Interviewer: What is the target, and what are we starting from? The two sequences are these.
Target, bacterial small ribosomal subunit protein bS20: MANYKSAKKRIKVADRNRVQNSLVKSRARTAMKKVVRALGDNSTDLESLTKLAVSELDKAQAKGVLHKNAVARHKSRLMKKVNATAQA
Starting binder, a 91-residue minibinder: DEIEHDTDTIALLLLEIADDGGPATDEDLAFMTNLARRLLARGVSPAEIRSRLEAAMRNLDPEAYEEYMGENPEIGEKMIDIIDKVLEAAQ

Co-folded model of the target and the binder:
Amino acid sequence: MANYKSAKKRIKVADRNRVQNSLVKSRARTAMKKVVRALGDNSTDLESLTKLAVSELDKAQAKGVLHKNAVARHKSRLMKKVNATAQA
Amino acid sequence: DEIEHDTDTIALLLLEIADDGGPATDEDLAFMTNLARRLLARGVSPAEIRSRLEAAMRNLDPEAYEEYMGENPEIGEKMIDIIDKVLEAAQ
Repeated sequence: MANYKSAKKRIKVADRNRVQNSLVKSRARTAMKKVVRALGDNSTDLESLTKLAVSELDKAQAKGVLHKNAVARHKSRLMKKVNATAQA
Repeated sequence: DEIEHDTDTIALLLLEIADDGGPATDEDLAFMTNLARRLLARGVSPAEIRSRLEAAMRNLDPEAYEEYMGENPEIGEKMIDIIDKVLEAAQ
């Protein structure tokens, strides 16, 4: 019984943090999908969309939502095609 | 190489959908279907498209490929289901 209020507060904080982390992760994934669509459409927005995706990935890393190794992997995967397309 | 470009583009989107845990949205499916139709028009068979997509995903992100196709077979099955839907719609 002594920890009931403490446990209840901890559960509420964890729920709020889980929702916020999900939103940060979702924004990064949406930004990456926009880059992929721009690649397929040969859009002139490719450079600006790529910068946004890198920014959202960096935000997710800073908040601890994505591990730095995961962020590096996402960037590398995306940039392989972005760089190849820009040079063509 | 337009075949490699379109193949890699579909593969990138498949990887992003898998990372997100699905499902593929209608917009994702329409986009991939359009690119698959371009591949078919260039003479790439459905079987070859499947083979090229698998190789592209492995080349683009070997760690994710190993995770999805080996360690988490449910994710790999979803990716295969998406590819099947895309190729069915494109044909």

Designer: bS20 is a small, very basic protein that sits against RNA in the bacterial ribosome. The site is a helical surface running from R29 to D41 and from R73 to T85. It is crowded with positive charge: R29, K33, R37, R73, R77, K80 and K81. Between those charges lie less polar spots at M32, V36, L39 and G40.

Interviewer: How does the starting binder sit on it?

Designer: Helix 1 does much of the work. Its L12 packs on the target's V36, R77 and K81, while its acids D8, E16 and D19 form salt bridges with K81 or R77. On helix 2, E27 and D28 pair with basic residues and F31 packs on V36, R37 and G40. N59, L60, D61 and E63 cover the R73 to K81 side. All of this is computed, structures and outcomes alike: we are discussing forecast changes in binding, and no experiment has tested them.

Interviewer: Begin with E27W/D28E on helix 2. One substitution swaps an acid for a large aromatic, the other lengthens an acid.

Designer: The variant is predicted to be severely damaging, so the template stays as it is. In the template, E27 forms a salt bridge with the target's R37, and D28 bridges K33 and R37. With both changed, the model no longer settles on a dependable interface. Losing the negative charge at 27, beside R37, is a plausible reason, but the two substitutions can't be separated.

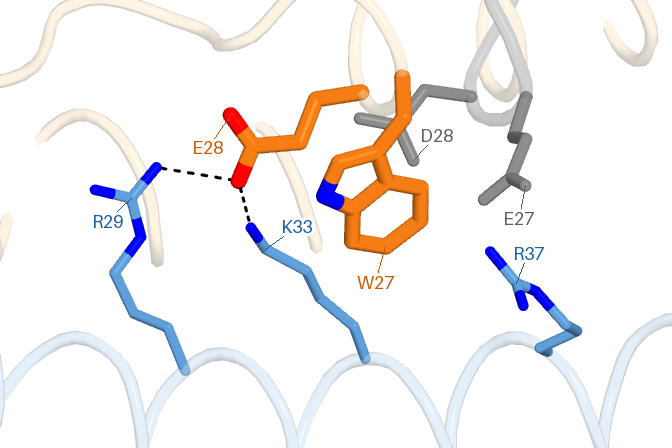
Binder substitutions E27W and D28E near the target's R29, K33 and R37, with old side chains gray, new ones orange and target residues blue. These views use one predicted model apiece and draw its polar contacts as dashes; the text follows the consensus of the predictions, so the two can differ.

Interviewer: Next is D28E/E63M. The longer acid at 28 now comes with a methionine at the start of helix 4.

Designer: Predicted affinity is far lower, and the template is kept. D28 starts out bridged to K33 and R37, and E63 packs on R73. Neither new side chain has a reliably modelled place on the target. Glutamate keeps the charge at 28, so its extra length may be the difficulty there, but the methionine could equally be responsible.

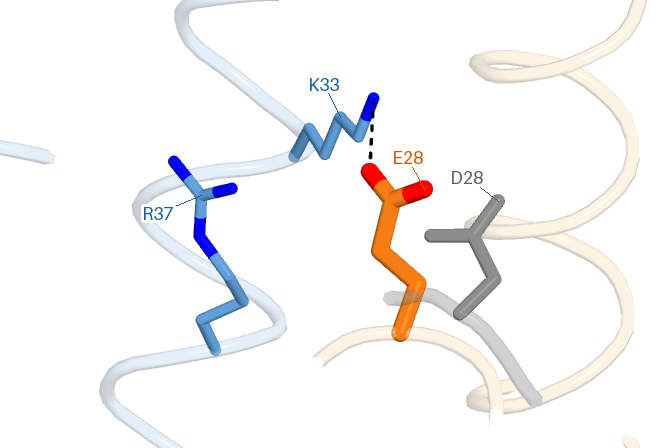
Binder substitution D28E near the target's K33 and R37.

Interviewer: L15E/D19P puts an acid in place of a leucine and a proline in place of an aspartate, both within helix 1.

Designer: This is predicted to be very harmful, and neither substitution is carried forward. L15 packs on the target's R77, while D19 packs on H74 and forms a salt bridge with R77. The variant has no trustworthy interface to compare with that. Proline tends to disrupt a helix, which may matter here, though the pair doesn't show how much L15E contributes.

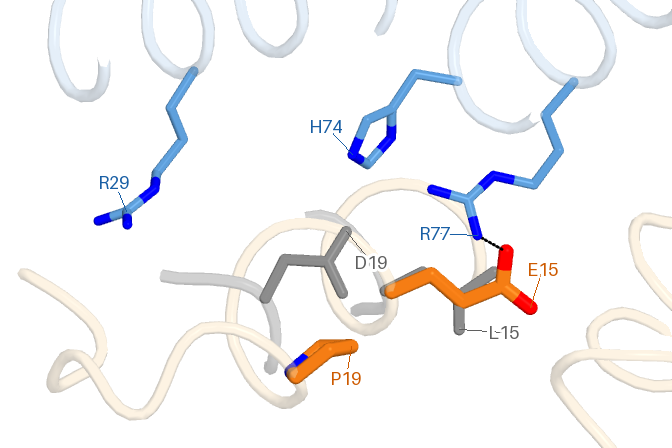
Binder substitutions L15E and D19P near the target's R29, H74 and R77.

Interviewer: What about H5L/L60Y? It trades a polar ring for a leucine on helix 1, and a leucine for a tyrosine on helix 3.

Designer: Strongly damaging, by prediction; the template doesn't change. H5 packs on L39 and its side chain hydrogen-bonds to that residue's backbone. L5 packs on V36 and L39 but can't make the hydrogen bond. L60 moves off K81, and as Y60 it packs on H74 and R77 instead. The whole binder adopts a different pose, so the loss can't be pinned on either residue.

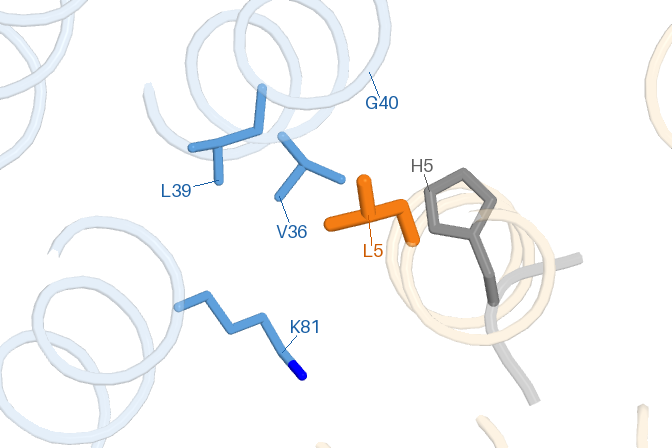
Binder substitution H5L near the target's V36, L39, G40 and K81, with the old binder laid onto the new pose.

Interviewer: Now L60D alone, an acid in place of a leucine beside a lysine-rich stretch.

Designer: It is predicted to be harmful, clearly though not drastically, and L60 remains. The new aspartate does form a salt bridge with the target's K81, and its backbone hydrogen-bonds to K80. But the pose shifts: H5 loses its hydrogen bond to L39, D8 stops packing on K81, and L12 leaves V36. L12 and L13 pick up M32, and L13 also reaches R29. The likely reading is that one new charge pair doesn't repay what the shift costs.

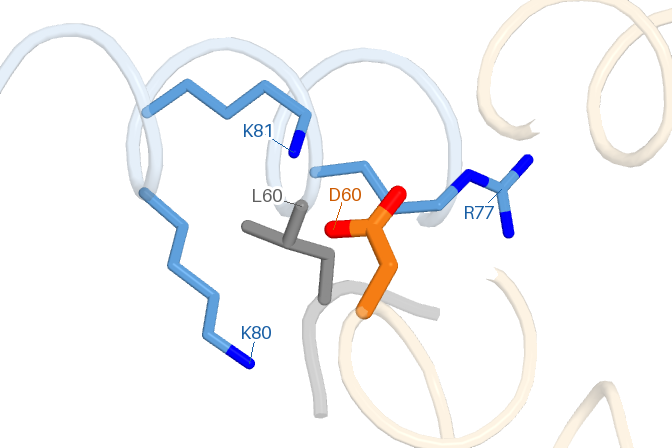
Binder substitution L60D near the target's R77, K80 and K81.

Interviewer: D61Q, in the loop before helix 4, keeps a polar side chain but removes its charge. How does it do?

Designer: Predicted affinity drops sharply, so D61 stays. That aspartate forms salt bridges with both R73 and R77 of the target and packs on R77. Glutamine is neutral and can't form either salt bridge, and the model finds no secure interface for the variant. Since this substitution stands alone, the loss of charge between two arginines is a reasonable explanation.

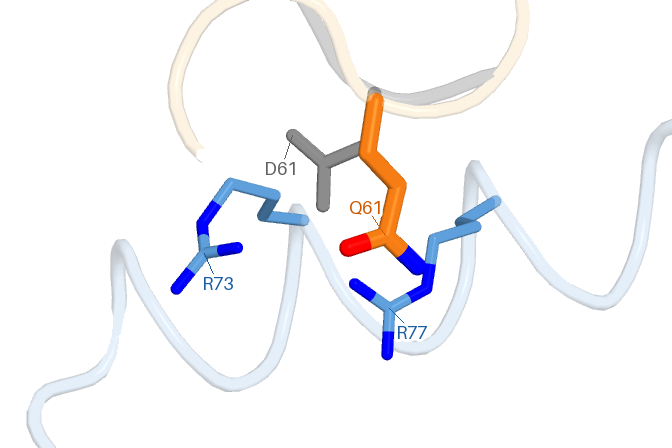
Binder substitution D61Q near the target's R73 and R77, with the variant laid onto the earlier design's pose.

Interviewer: L12R/F31W changes a leucine to an arginine on helix 1 and one aromatic to a larger one on helix 2.

Designer: The prediction is heavily damaging, and both original residues are retained. L12 packs on V36, R77 and K81; F31 packs on V36, R37 and G40. Neither replacement has a convincing modelled position. Arginine would bring positive charge toward R77 and K81, which should repel it, but the tryptophan's share of the loss is unknown.

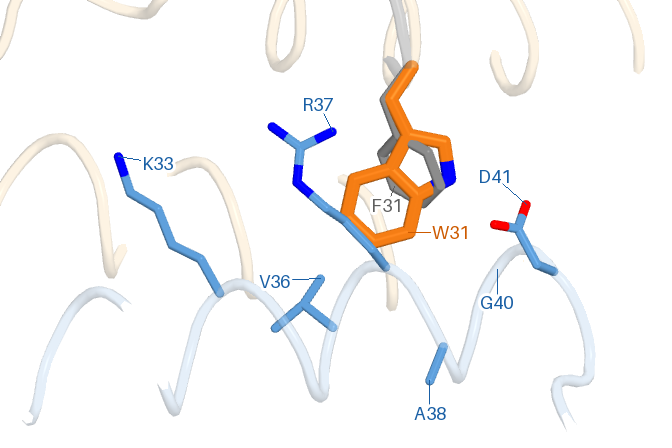
Binder substitution F31W near the target's K33, V36, R37, A38, G40 and D41, with the variant laid onto the earlier design's pose.

Interviewer: D19E/D61E lengthens two acids without changing their charge. Does the template accept that?

Designer: No, it is predicted to be very damaging, and the aspartates stay. D19 and D61 both bridge R77 in the template, and D61 reaches R73 as well. With two glutamates, the interface can't be modelled with any assurance. Charge is conserved, so the added length is the natural suspect, at one position or both.

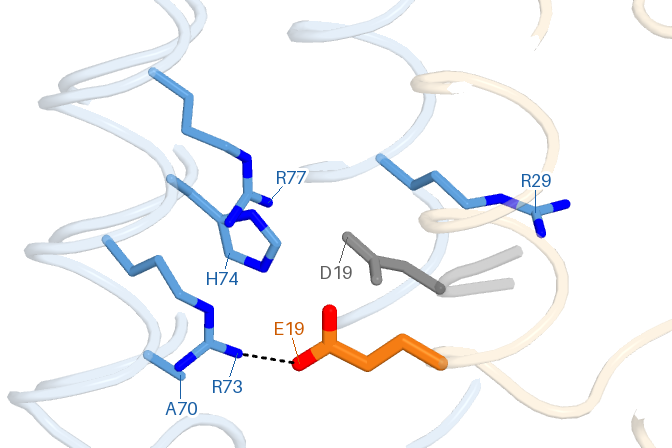
Binder substitution D19E near the target's R29, A70, R73, H74 and R77.

Interviewer: D28G/L60M removes a charged side chain on helix 2 and replaces a leucine with a methionine on helix 3.

Designer: Predicted affinity is much lower, and nothing is carried over. D28 normally forms salt bridges with K33 and R37, and glycine has no side chain with which to do so. L60 packs on K81, and M60 is given no reliable contact in its place. The missing charge at 28 probably hurts, though the methionine may add to the damage.

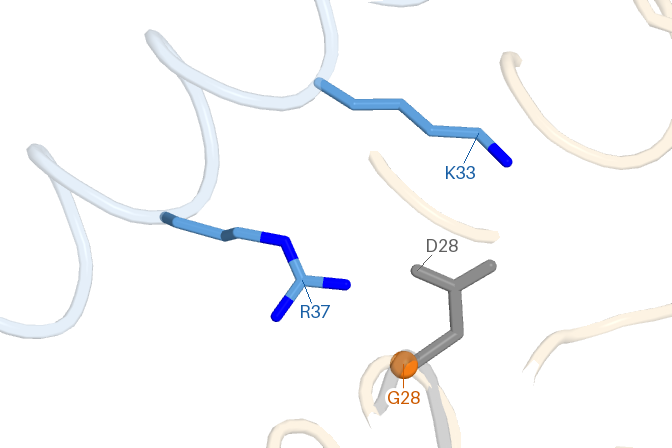
Binder substitution D28G near the target's K33 and R37, with the variant laid onto the earlier design's pose.

Interviewer: D61E/E63F pairs the longer acid in the loop with an aromatic at the start of helix 4.

Designer: It is predicted to be highly detrimental, so the template holds. D61 has its salt bridges to R73 and R77, and E63 packs on R73. The variant offers no interface that can be read with confidence. Two neighboring residues change together near the same arginine, and the contacts don't say which one matters more.

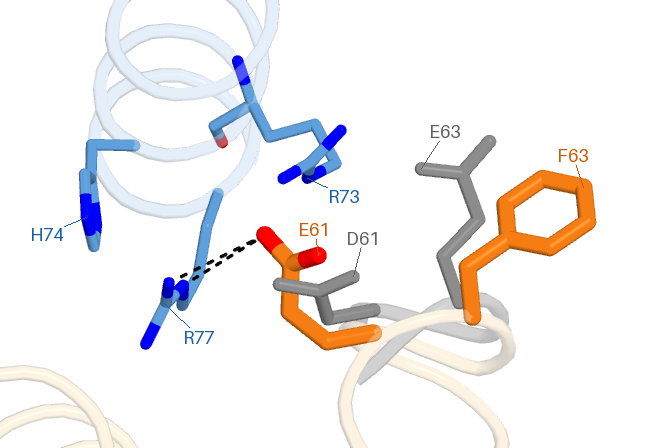
Binder substitutions D61E and E63F near the target's R73, H74 and R77.

Interviewer: And N59K/L60M? Helix 3 gains a positive charge next to a methionine.

Designer: This one is predicted to be damaging, by a plain margin rather than a huge one, and the template is unchanged. N59's backbone hydrogen bond to K80 disappears, and K59 has no lasting contact with the target. M60 makes only slight contact with R77 and K80. The pose shifts, and L12 gives up V36 and K81 for M32. A lysine facing K80 and K81 may be repelled, but the methionine changes too.

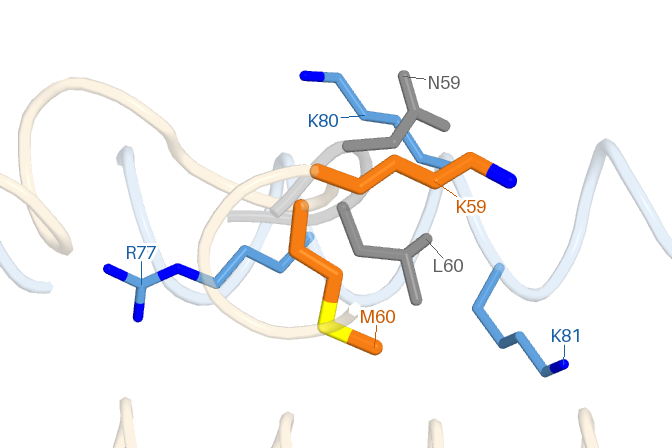
Binder substitutions N59K and L60M near the target's R77, K80 and K81.

Interviewer: T9V/D20N makes helix 1 less polar at one point and less charged at another.

Designer: It is predicted to be advantageous, and both substitutions enter the template. T9 packs only on V36, whereas V9 packs on V36, L39 and G40. N20 still packs on R29 and adds a hydrogen bond to it. H5 also gains contact with K81. Valine's nonpolar side chain plausibly suits that patch, although the benefit belongs to the pair as tested.

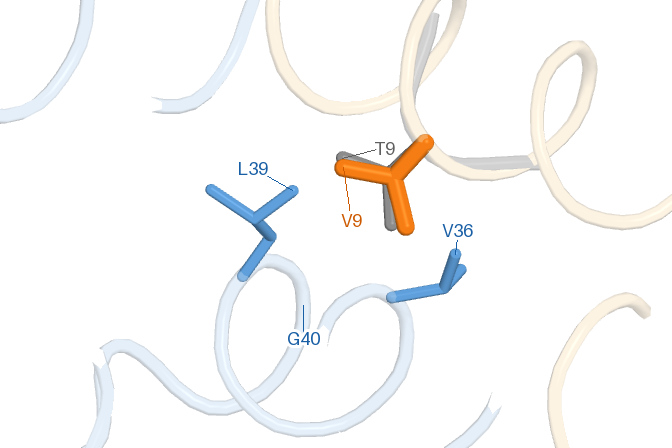
Binder substitution T9V near the target's V36, L39 and G40.

Interviewer: With those two in place, P23R/E63Q puts an arginine in the loop after helix 1 and a neutral side chain at 63.

Designer: Predicted affinity is higher again, and both changes are kept. Position 23 has no steady contact with the target before or after. At 63, the glutamate touches R73 only lightly, while Q63 packs on it. That is a modest gain, and it doesn't fully explain the result or settle how the credit divides.

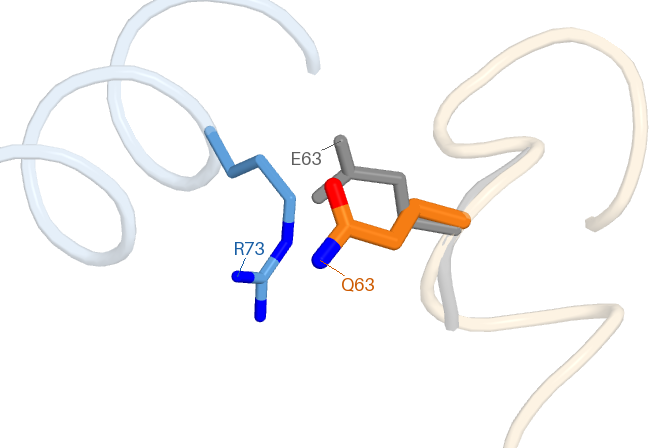
Binder substitution E63Q near the target's R73.

Interviewer: F31W/N59Y places larger aromatics on helices 2 and 3 of this updated template.

Designer: The variant is predicted to be seriously harmful, so F31 and N59 remain. F31 packs on V36, R37 and G40, and N59 makes a backbone hydrogen bond to K80. Neither is replaced by a contact the model can support. Both new side chains are bulkier, so poor fit is possible, at either site or at both.

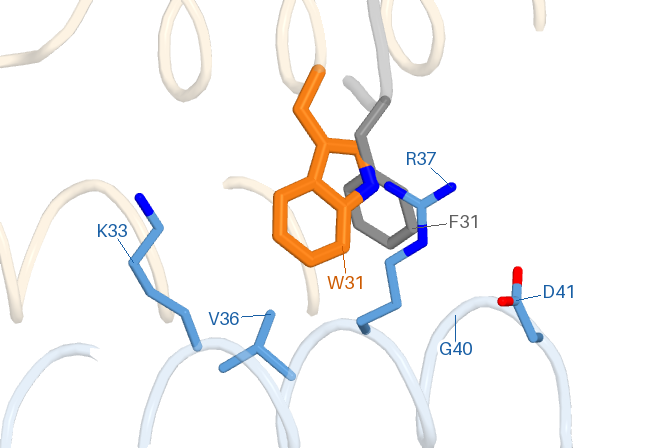
Binder substitution F31W near the target's K33, V36, R37, G40 and D41.

Interviewer: L15Y/F31R introduces a tyrosine on helix 1 and swaps the helix 2 aromatic for a positive charge.

Designer: Very damaging, according to the prediction, and the template is kept. L15 loses a defined place against R77, and F31 loses its packing on V36, R37 and G40. An arginine at 31 would sit close to the target's own R37, where like charges repel. That may explain part of the result, but L15Y could be costly too.

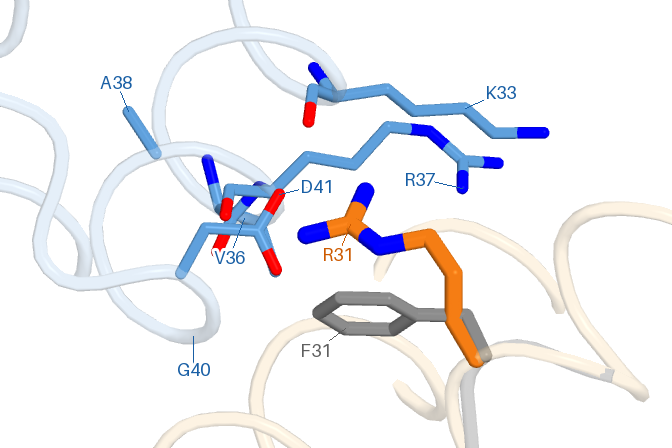
Binder substitution F31R near the target's K33, V36, R37, A38, G40 and D41, with the variant laid onto the earlier design's pose.

Interviewer: L15I is a smaller step: same atoms, same nonpolar character, different branching.

Designer: Even so, it is predicted to be harmful, to a clear but not extreme degree, and leucine stays. I15 packs on R77 just as L15 does, so the contacts don't account for the loss. The different side-chain shape may be the reason, but that is only an inference.

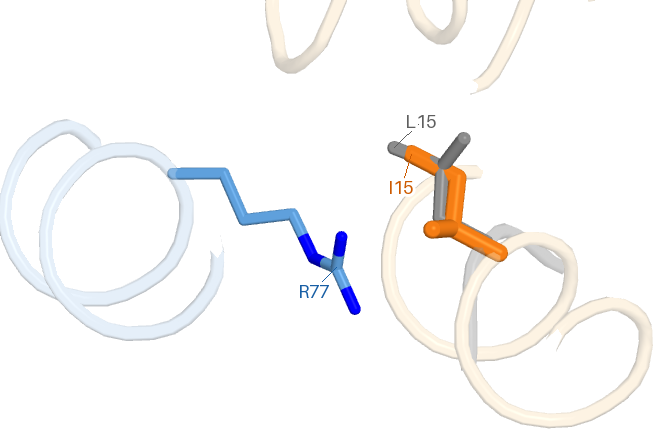
Binder substitution L15I near the target's R77.

Interviewer: L12D replaces a helix 1 leucine with an acid, close to two basic residues.

Designer: It is predicted to be profoundly damaging, and L12 is retained. The leucine packs on V36, R77 and K81. An aspartate might look attractive beside R77 and K81, yet the model finds no stable interface for it. A likely reason is that a charged side chain is a poor match for nonpolar V36.

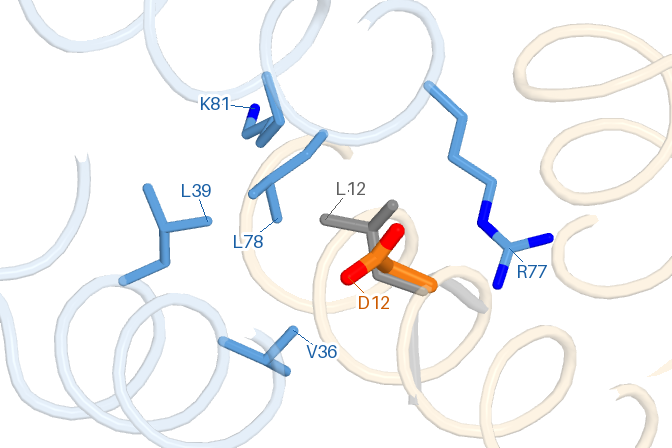
Binder substitution L12D near the target's V36, L39, R77, L78 and K81, with the variant laid onto the earlier design's pose.

Interviewer: E16I goes the other way on the same helix, from an acid to a nonpolar side chain.

Designer: This is predicted to be helpful, and isoleucine joins the template. E16 packs on M32 and forms a salt bridge with R77. I16 gives up that bridge but packs on R29, M32 and K33. V9 also packs on V36, and N20 hydrogen-bonds to R29. A nonpolar side chain probably suits M32 better, and D19 and D61 still supply negative charge to R77.

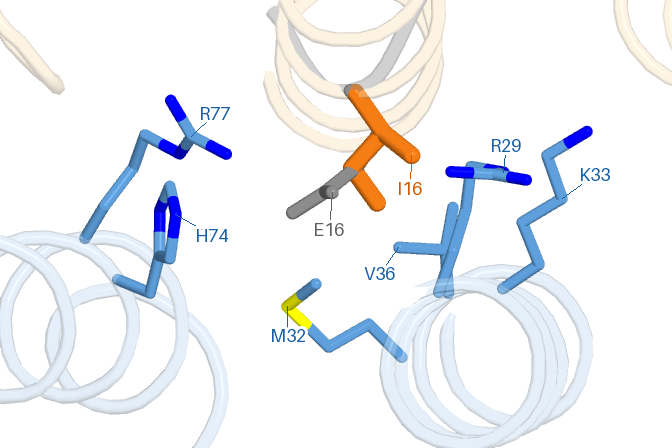
Binder substitution E16I near the target's R29, M32, K33, V36, H74 and R77.

Interviewer: Then D19E on its own, the longer acid near the end of helix 1.

Designer: It is predicted to be tolerated, with essentially no change in affinity, so the template keeps D19. E19 preserves the salt bridge with R77 and also packs on H74, while D28 gains packing on K33. Against that, H5 loses its hydrogen bond to K81, and N59 and L60 lose their backbone hydrogen bonds to K80. The gains and losses may roughly cancel.

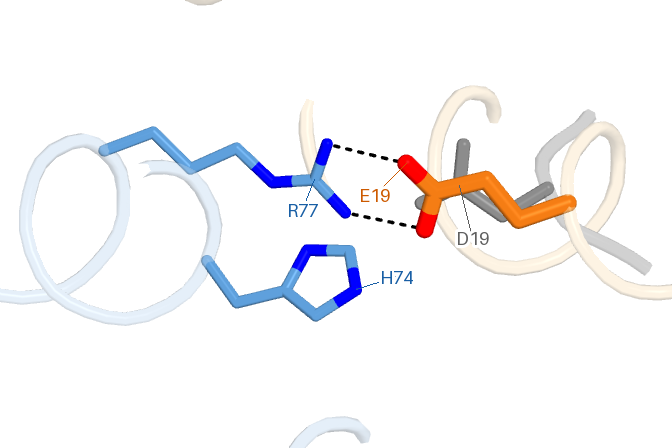
Binder substitution D19E near the target's H74 and R77.

Interviewer: Which design stands as the overall best?

Designer: The template that includes E16I. It carries T9V, E16I, D20N, P23R and E63Q, and its predicted affinity is far higher than the starting design's, with a confidently modelled interface.
Final design: DEIEHDTDVIALLLLIIADNGGRATDEDLAFMTNLARRLLARGVSPAEIRSRLEAAMRNLDPQAYEEYMGENPEIGEKMIDIIDKVLEAAQ

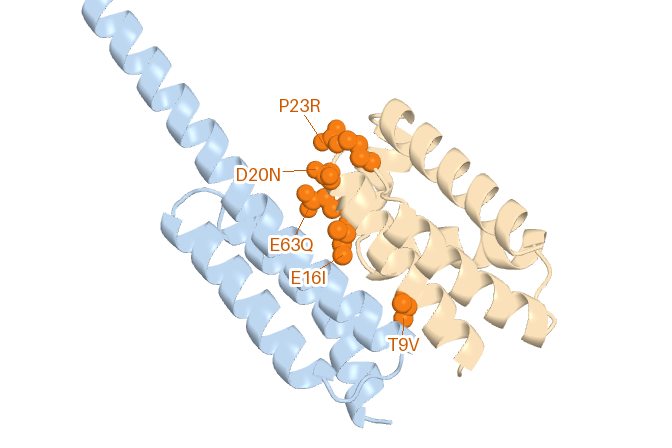
The whole final complex, with the target in pale blue, the binder in pale orange and the side chains that differ from the start shown as orange spheres.

Interviewer: So what does this target want from a binder?

Designer: The predictions favor nonpolar side chains on helix 1 facing the less polar patch. Leucine at 12 meets V36, and aspartate there is strongly disfavored on its own. Isoleucine at 16 meets M32 and improves on glutamate. Valine at 9 looks good against V36, L39 and G40, but it is tested only with D20N. Leucine at 15 is preferred even to isoleucine.

Interviewer: And the basic residues around that patch?

Designer: They call for acids in particular places. D61, between R73 and R77, is the clearest case: glutamine alone is predicted to be very damaging, and glutamate fares badly in both pairs that include it. Position 19 is more forgiving, since aspartate and glutamate perform about equally there in the later template. E27 and D28 appear to serve R37 and K33, but every test of them involves a second substitution. More acid isn't always better, as E16I and L60D both show.

Interviewer: What should a designer avoid?

Designer: The predictions advise against adding positive charge where the binder faces the target's arginines and lysines; L12R, F31R and N59K all appear in losing pairs. They also favor keeping phenylalanine at 31 and leucine at 60, though no variant tests F31 alone. Glutamine at 63 seems welcome beside R73, with its share of the credit still tied to P23R. All of these are computed preferences, and whether any of these designs binds remains unknown.